# Mutating an antibody against a T9SS sorting domain

The target is a T9SS type A sorting domain-containing protein from Hymenobacter, or possibly one domain of it. The site is a surface of strands and adjoining loops, mixing hydrophobic side chains with arginines.

Target sequence: MALDSVSVYPNPAHIRATVAVPAVVGTTRATITLFDAQGTVVFEQPVSLLAGGSTAEVPLLGRAPGLYRVQVVAGGQRVARTLRVE

Starting antibody Fv: VH: QVQLVQSGGGVVQPRRSLRLSCAASGFTFSKTGMHWVRQAPGKGLEWVAVIAVDEGNKYYADSVKGRFTVSRDNSKNTLYLQMNSLRAEDTSVYYCARVNTDSRDLSDPITPLDTWGQGTLVTVSS VL: QPVLTQPPSASGSPGQRVTISCSGSSSDVDIDFVNWYQQLPGTAPKLLIYSNDKRPSGVPDRFSGSKSGTSASLAISGLQSEDEAVYYCAALDENIPFGVVFGGGTKLTVL

Structure prediction before any mutation:
Amino acid sequence: MALDSVSVYPNPAHIRATVAVPAVVGTTRATITLFDAQGTVVFEQPVSLLAGGSTAEVPLLGRAPGLYRVQVVAGGQRVARTLRVE
Amino acid sequence: QVQLVQSGGGVVQPRRSLRLSCAASGFTFSKTGMHWVRQAPGKGLEWVAVIAVDEGNKYYADSVKGRFTVSRDNSKNTLYLQMNSLRAEDTSVYYCARVNTDSRDLSDPITPLDTWGQGTLVTVSS
Amino acid sequence: QPVLTQPPSASGSPGQRVTISCSGSSSDVDIDFVNWYQQLPGTAPKLLIYSNDKRPSGVPDRFSGSKSGTSASLAISGLQSEDEAVYYCAALDENIPFGVVFGGGTKLTVL
């Protein structure tokens, strides 16, 4: 799947994390969602996808330390990644 | 003292519906994510569904998506699984389970299921 | 779809050490955070190890977990007859937020 190469860095992160989203054929947008450990959405942002892929920043300043999940949805595909916030 | 007590199982024909219940006690149910896991006879565990503390956040295994609905009633400390359009392959013991909420270890995985109900058998046969 | 692979069986004699492996593809599961469950015959599963190597209160220290690369292991030292059970590893699904993938289970026989 194209989204298999989605990466989130740095991990662990403190102030912000970058989500790198690859190009997805036939798709110009993605949605990035951050969930806390309890499954609550704490951040959501649309991202325009470029032909070479795109990056987006997830703000973390002021969030409680712990494990979070980052979801990326694009072109009917979905992946999730674990992000540790310190 | 933490308990999950299940009910609502039974024998049902294909394409019919059944609702399972899971009554919780001994912890703050409204602050706790809840899962359904099933086990077909003689087989392994298969994850079915999760409902978060925010009950609008629900996720399903592909095998049940569109047919099963997980829900919760925090005023009754009860978790539900509504199973519609039942198929023979849905025959299983269904377990409810809670996500560990008593740990203050912030490195905990967000899915450790530390308390399980006793299981309830659903048999789908013609 | 997502797969965690375990050997279907394992065996050992009382007092010995047994290990049970668990492996998956990083595109399918978050192998960095593995939980282990014990299911005694006729009972619900019980959480045995979480976050690769942590024991919940009440689990004896002869149960231990570890992880190396894309593989996780459960080790049982000082094997006892009551350890005869099916052991499941589990990890987060990399496609469904908060979805759980279970391994196929390892039936441990104590000889």

HC and LC mark the antibody's heavy and light chains, each numbered sequentially. Each round mutates the incumbent, the best design so far. All structures are modeled, so every binding outcome is a prediction rather than a measurement.

## Round 1: HC S to R at position 107

Replacing HC S107 in CDR-H3 with arginine reduces predicted binding. The serine only grazes target L67. The mutant cannot be placed reliably, so contacts do not explain the loss.

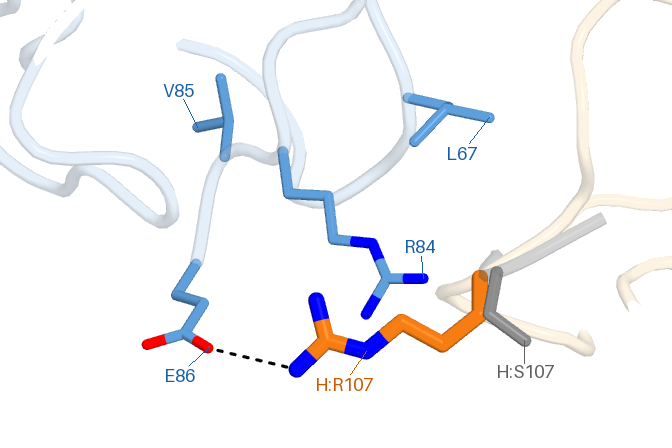
HC S to R at position 107 near target L67, R84, V85 and E86, with the old side chain gray, the new orange and the target blue. In every panel, a dashed line is a polar contact in that particular model; only those that persist from model to model count as bonds in the text.

## Round 2: LC F to K at position 33

With lysine for LC F33 in CDR-L1, the antibody is expected to be a weaker binder. Phenylalanine rests against target L67 and T82. The mutant's pose is uncertain, but a positive charge plausibly suits this largely nonpolar patch poorly.

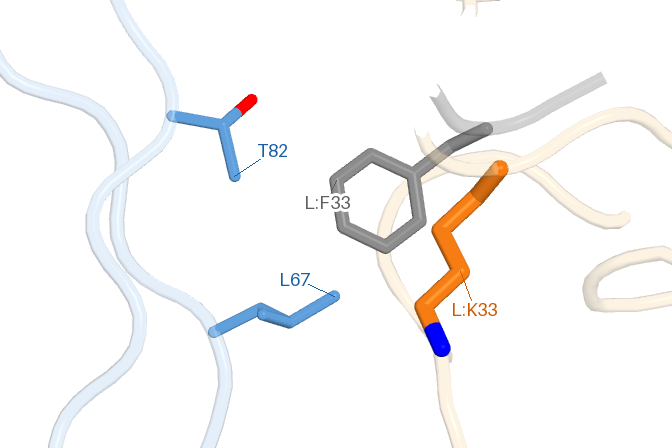
LC F to K at position 33, with target L67 and T82.

## Round 3: LC F to Y at position 33

Tyrosine in place of LC F33 improves predicted binding and gives a new incumbent. The ring still lies against target L67 and T82, while LC E94 loses its salt bridge to target R69. The added hydroxyl may suit the patch's polar edge, though no new bond accounts for the gain in this model.

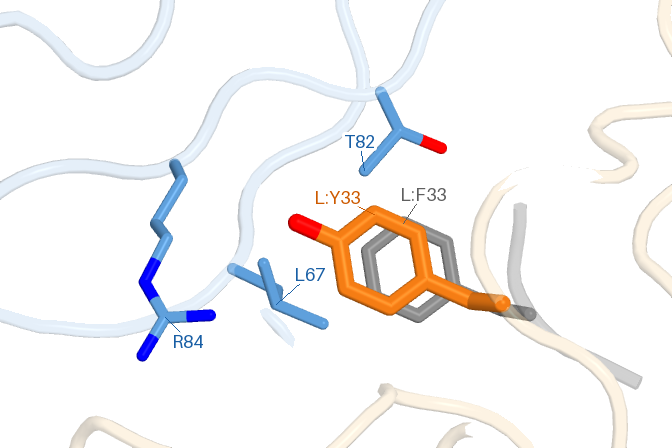
LC F to Y at position 33, with target L67, T82 and R84.

## Round 4: HC P to S at position 109

Predicted binding is improved when HC P109 in CDR-H3 becomes serine, and the mutation is kept. Proline brushes target L67; serine brushes it and target A37. Elsewhere, HC S107 gains a backbone-to-backbone hydrogen bond with target L67, and HC Y59 a hydrogen bond to target Q71. Removing proline's constraint may let the loop settle better.

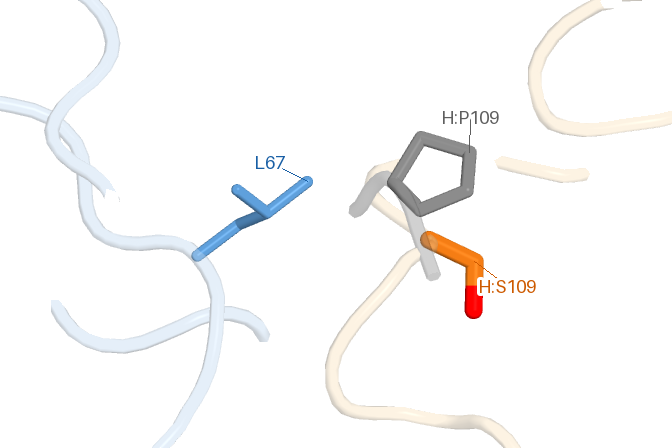
HC P to S at position 109, with target L67.

## Round 5: HC L to N at position 106, LC D to S at position 93

Asparagine for HC L106 and serine for LC D93 together improve predicted binding, and both carry forward. In CDR-H3, leucine skims target Q38, and asparagine skims target A37 too. In CDR-L3, position 93 keeps its backbone hydrogen bond to target R69, and neighboring LC E94 regains its salt bridge to that arginine. Neither mutation can be credited alone.

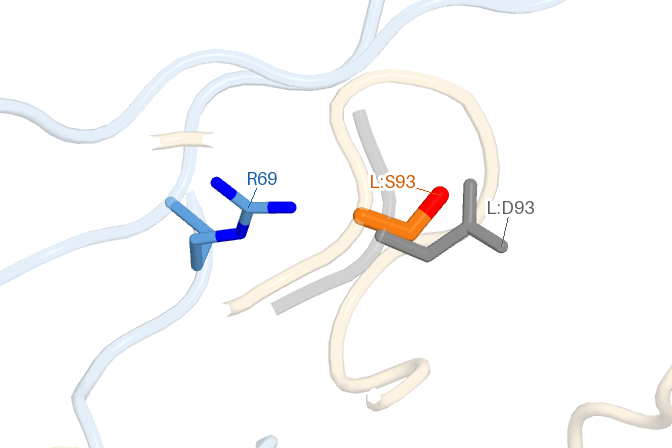
LC D to S at position 93, with target R69.

## Round 6: LC L to W at position 92

Changing LC L92 in CDR-L3 to tryptophan greatly reduces predicted binding. Either residue leans on target R69, but HC I110 now loses that arginine, and LC P97 loses target A80. The incumbent's hydrogen bond from LC Y33 to target R84 also disappears. The bulky ring probably displaces its neighbors, and new HC contacts with target Q38 do not compensate.

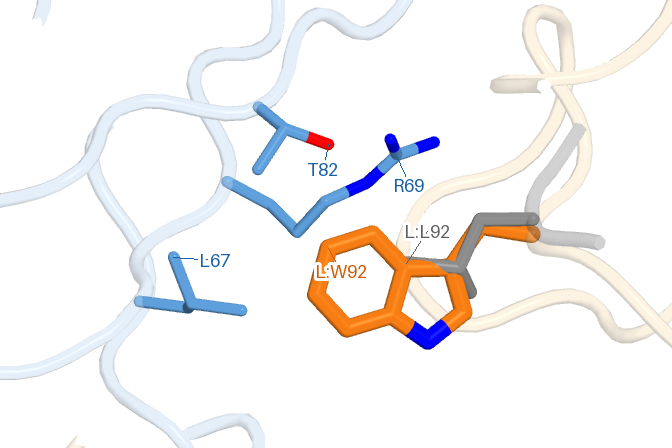
LC L to W at position 92, with target L67, R69 and T82.

## Round 7: LC Y to W at position 33

The variant with tryptophan for LC Y33 is expected to be a much weaker binder. It keeps target L67 but gives up contact with target T82 and the hydrogen bond to target R84. LC E94 also loses its bridge to target R69. Ring shape and the hydroxyl seem to matter beyond aromatic character.

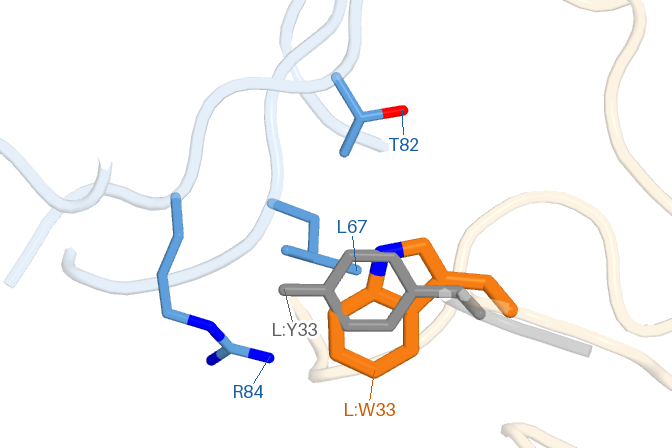
LC Y to W at position 33, with target L67, T82 and R84.

## Round 8: LC S to A at position 93

Alanine for LC S93 leaves predicted binding essentially unchanged, so serine stays. The hydrogen bond to target R69 survives, since it uses the antibody's backbone. LC I96 gains a backbone bond to the same arginine, perhaps offset by LC P97 losing contact with target R78 and A80.

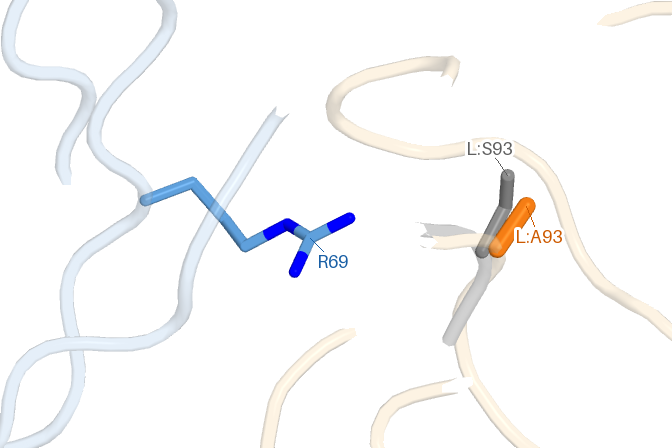
LC S to A at position 93, with target R69.

## Round 9: LC E to Q at position 94

Mutating LC E94 to glutamine improves predicted binding, and this becomes the incumbent. Salt bridges to target R69 and R81 give way to a hydrogen bond to R69, while backbone bonds to target A80 and R81 persist. Burying a charge costs favorable interactions with water, so a neutral amide may be the better bargain even beside arginines.

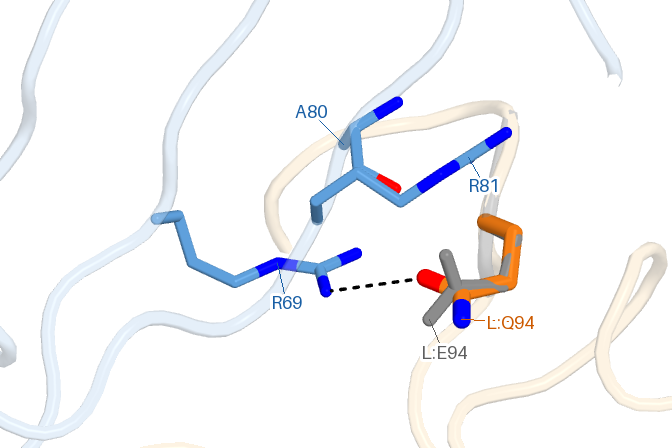
LC E to Q at position 94, with target R69, A80 and R81.

## Round 10: HC T to D at position 111, LC S to A at position 93

With aspartate for HC T111 and alanine for LC S93, the design is expected to be a stronger binder, and both are kept. HC position 111, in CDR-H3, has no stable target contact before or after. LC A93 retains the backbone bond to target R69.

Backbone bonds form from HC S107 to target L67 and LC I96 to target R69, while those from LC Q94 to target R81 and LC N95 to target R78 vanish. HC K65 no longer sits near the like charge of target R78. Alanine alone made little difference earlier, which suggests a role for aspartate, although the background has since changed.

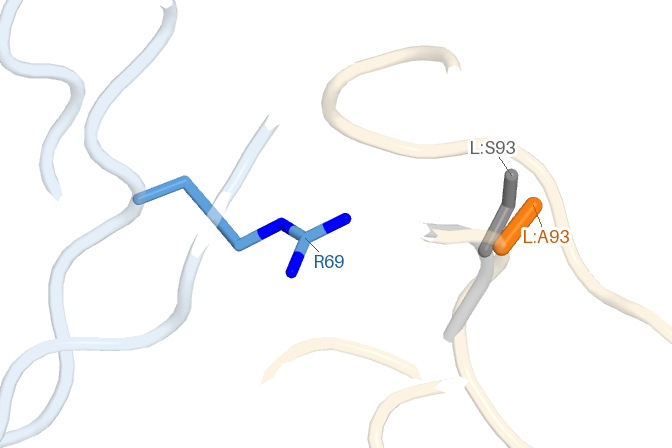
LC S to A at position 93, with target R69.

## Round 11: HC D to T at position 105, LC I to D at position 96

Predicted binding is about the same with threonine for HC D105 and aspartate for LC I96, and neither is adopted. The HC position loses a faint contact with target Q38. The LC position still bonds to target R69 through its backbone, which may explain its tolerance of such different side chains.

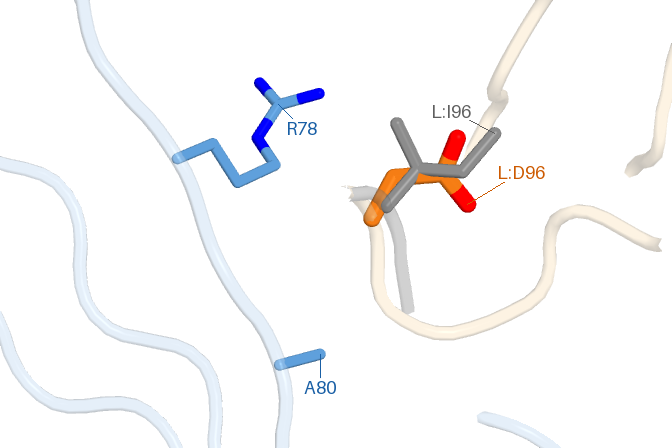
LC I to D at position 96, with target R78 and A80.

## Round 12: HC I to Y at position 110

Tyrosine in place of HC I110 sharply reduces predicted binding. This CDR-H3 isoleucine nestles among target A37, L67 and R69. Tyrosine loses the arginine, and LC Y33 loses its bond to target R84. The space appears better suited to a compact, branched side chain.

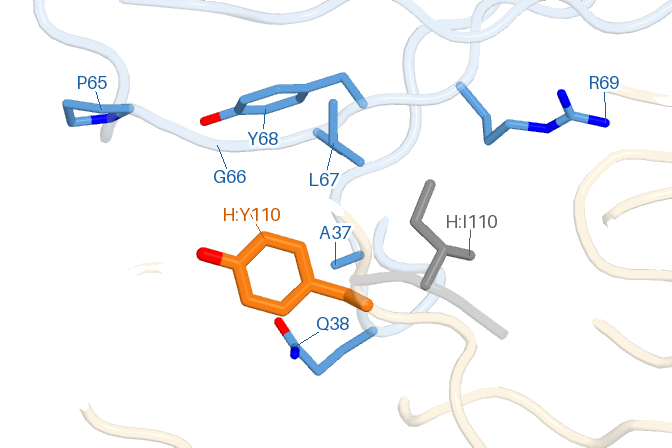
HC I to Y at position 110, with target residues including A37, L67 and R69.

## Round 13: HC V to E at position 53

Glutamate for HC V53 in CDR-H2 is expected to give a weaker binder. Valine's backbone pairs with that of target Q38, whereas glutamate touches and hydrogen-bonds to target T40. Losing that pairing, or partly burying a charge, may outweigh the HC contacts gained with target Q38, Y68 and Q71.

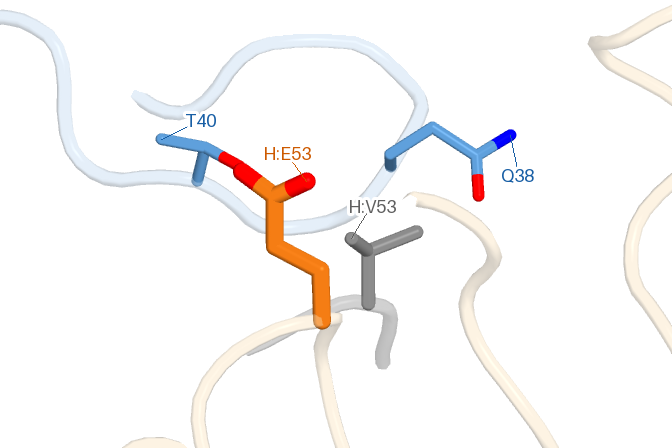
HC V to E at position 53, with target Q38 and T40.

## Round 14: HC N to P at position 106

Swapping HC N106 for proline leaves predicted binding roughly unchanged, and the incumbent stands. By now asparagine hydrogen-bonds to target Y68 and the backbone of target A37. Proline only skims target P65, G66 and L67, and HC S107 loses its backbone bond to target L67. The contacts do not explain why this costs so little.

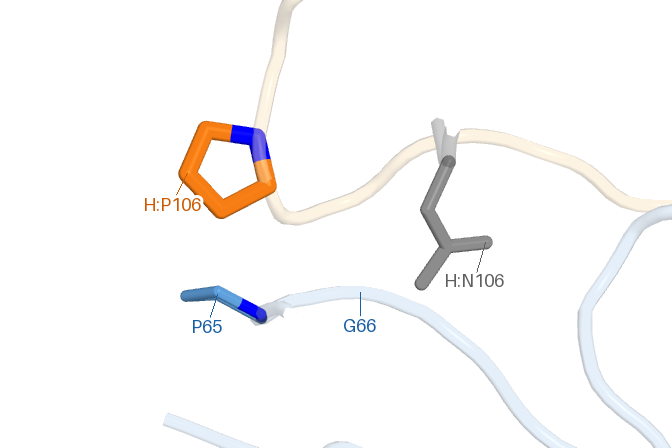
HC N to P at position 106, with the old binder laid onto the new pose beside target P65 and G66.

## Round 15: LC Y to V at position 33

Predicted binding is reduced when LC Y33 becomes valine. Tyrosine spans target L67 and T82 and bonds to target R84, but valine scarcely reaches even L67. It is probably too short to cover the patch.

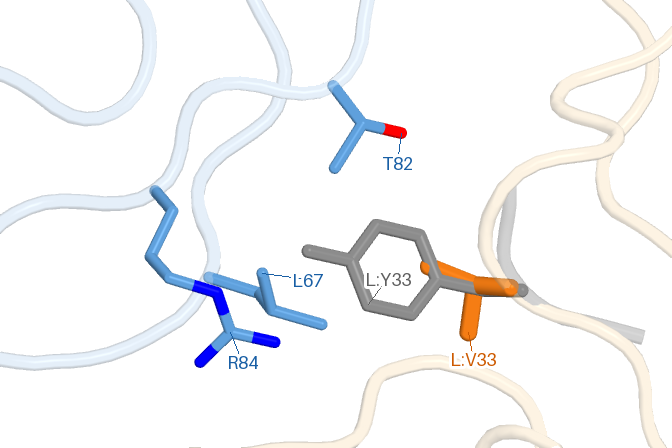
LC Y to V at position 33, with target L67, T82 and R84.

## Round 16: HC Y to H at position 59

Histidine for HC Y59 in CDR-H2 makes no clear difference to predicted binding and is not kept. Tyrosine lightly contacts target F35, Q71 and R78. Histidine hydrogen-bonds to target R78, and LC P97 gains contact with it, but renewed repulsion between that arginine and HC K65 may cancel the benefit.

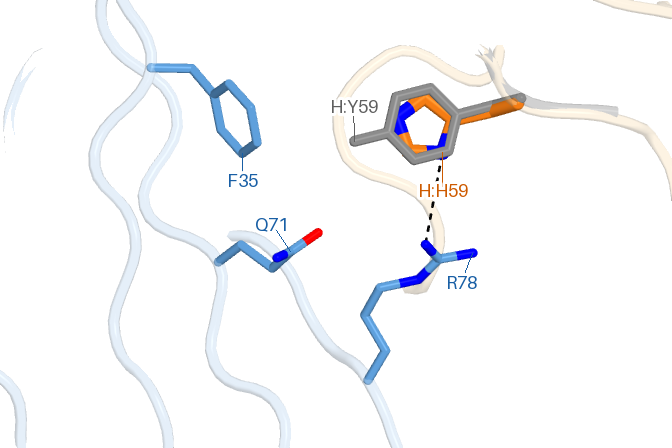
HC Y to H at position 59, with target F35, Q71 and R78.

## The resulting design

The best design comes from round 10 and is expected to be a much stronger binder than the start, with a confidently modeled interface. It carries HC N106, S109 and D111, and LC Y33, A93 and Q94.

Final sequence: VH: QVQLVQSGGGVVQPRRSLRLSCAASGFTFSKTGMHWVRQAPGKGLEWVAVIAVDEGNKYYADSVKGRFTVSRDNSKNTLYLQMNSLRAEDTSVYYCARVNTDSRDNSDSIDPLDTWGQGTLVTVSS VL: QPVLTQPPSASGSPGQRVTISCSGSSSDVDIDYVNWYQQLPGTAPKLLIYSNDKRPSGVPDRFSGSKSGTSASLAISGLQSEDEAVYYCAALAQNIPFGVVFGGGTKLTVL

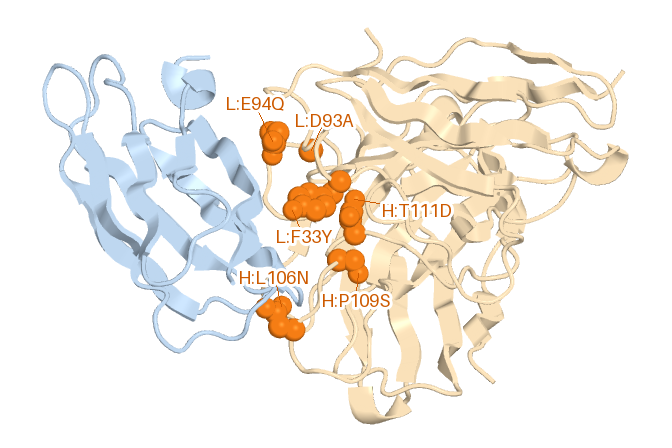
The final complex, with the target pale blue, the binder pale orange and side chains that differ from the start as orange spheres.

## What this target wants

The predictions favor closely fitting hydrophobic residues around target L67 and R69: isoleucine at HC 110 and leucine at LC 92. At LC 33 they favor tyrosine, whose ring covers target L67 and T82 and whose hydroxyl can reach target R84. LC P97 and F98 cover target F35, and HC D108 forms a salt bridge with target R84, though these positions are untested.

Backbone hydrogen bonds carry much of the remaining interface, joining CDR-L3 to target R69 and A80, HC V53 to target Q38, and HC S107 to target L67. The models prefer serine to proline at HC 109 and, despite the target's arginines, neutral glutamine to glutamate at LC 94.

The predictions argue against large aromatics at LC 92 and HC 110, lysine, valine or tryptophan at LC 33, arginine at HC 107, and glutamate at HC 53.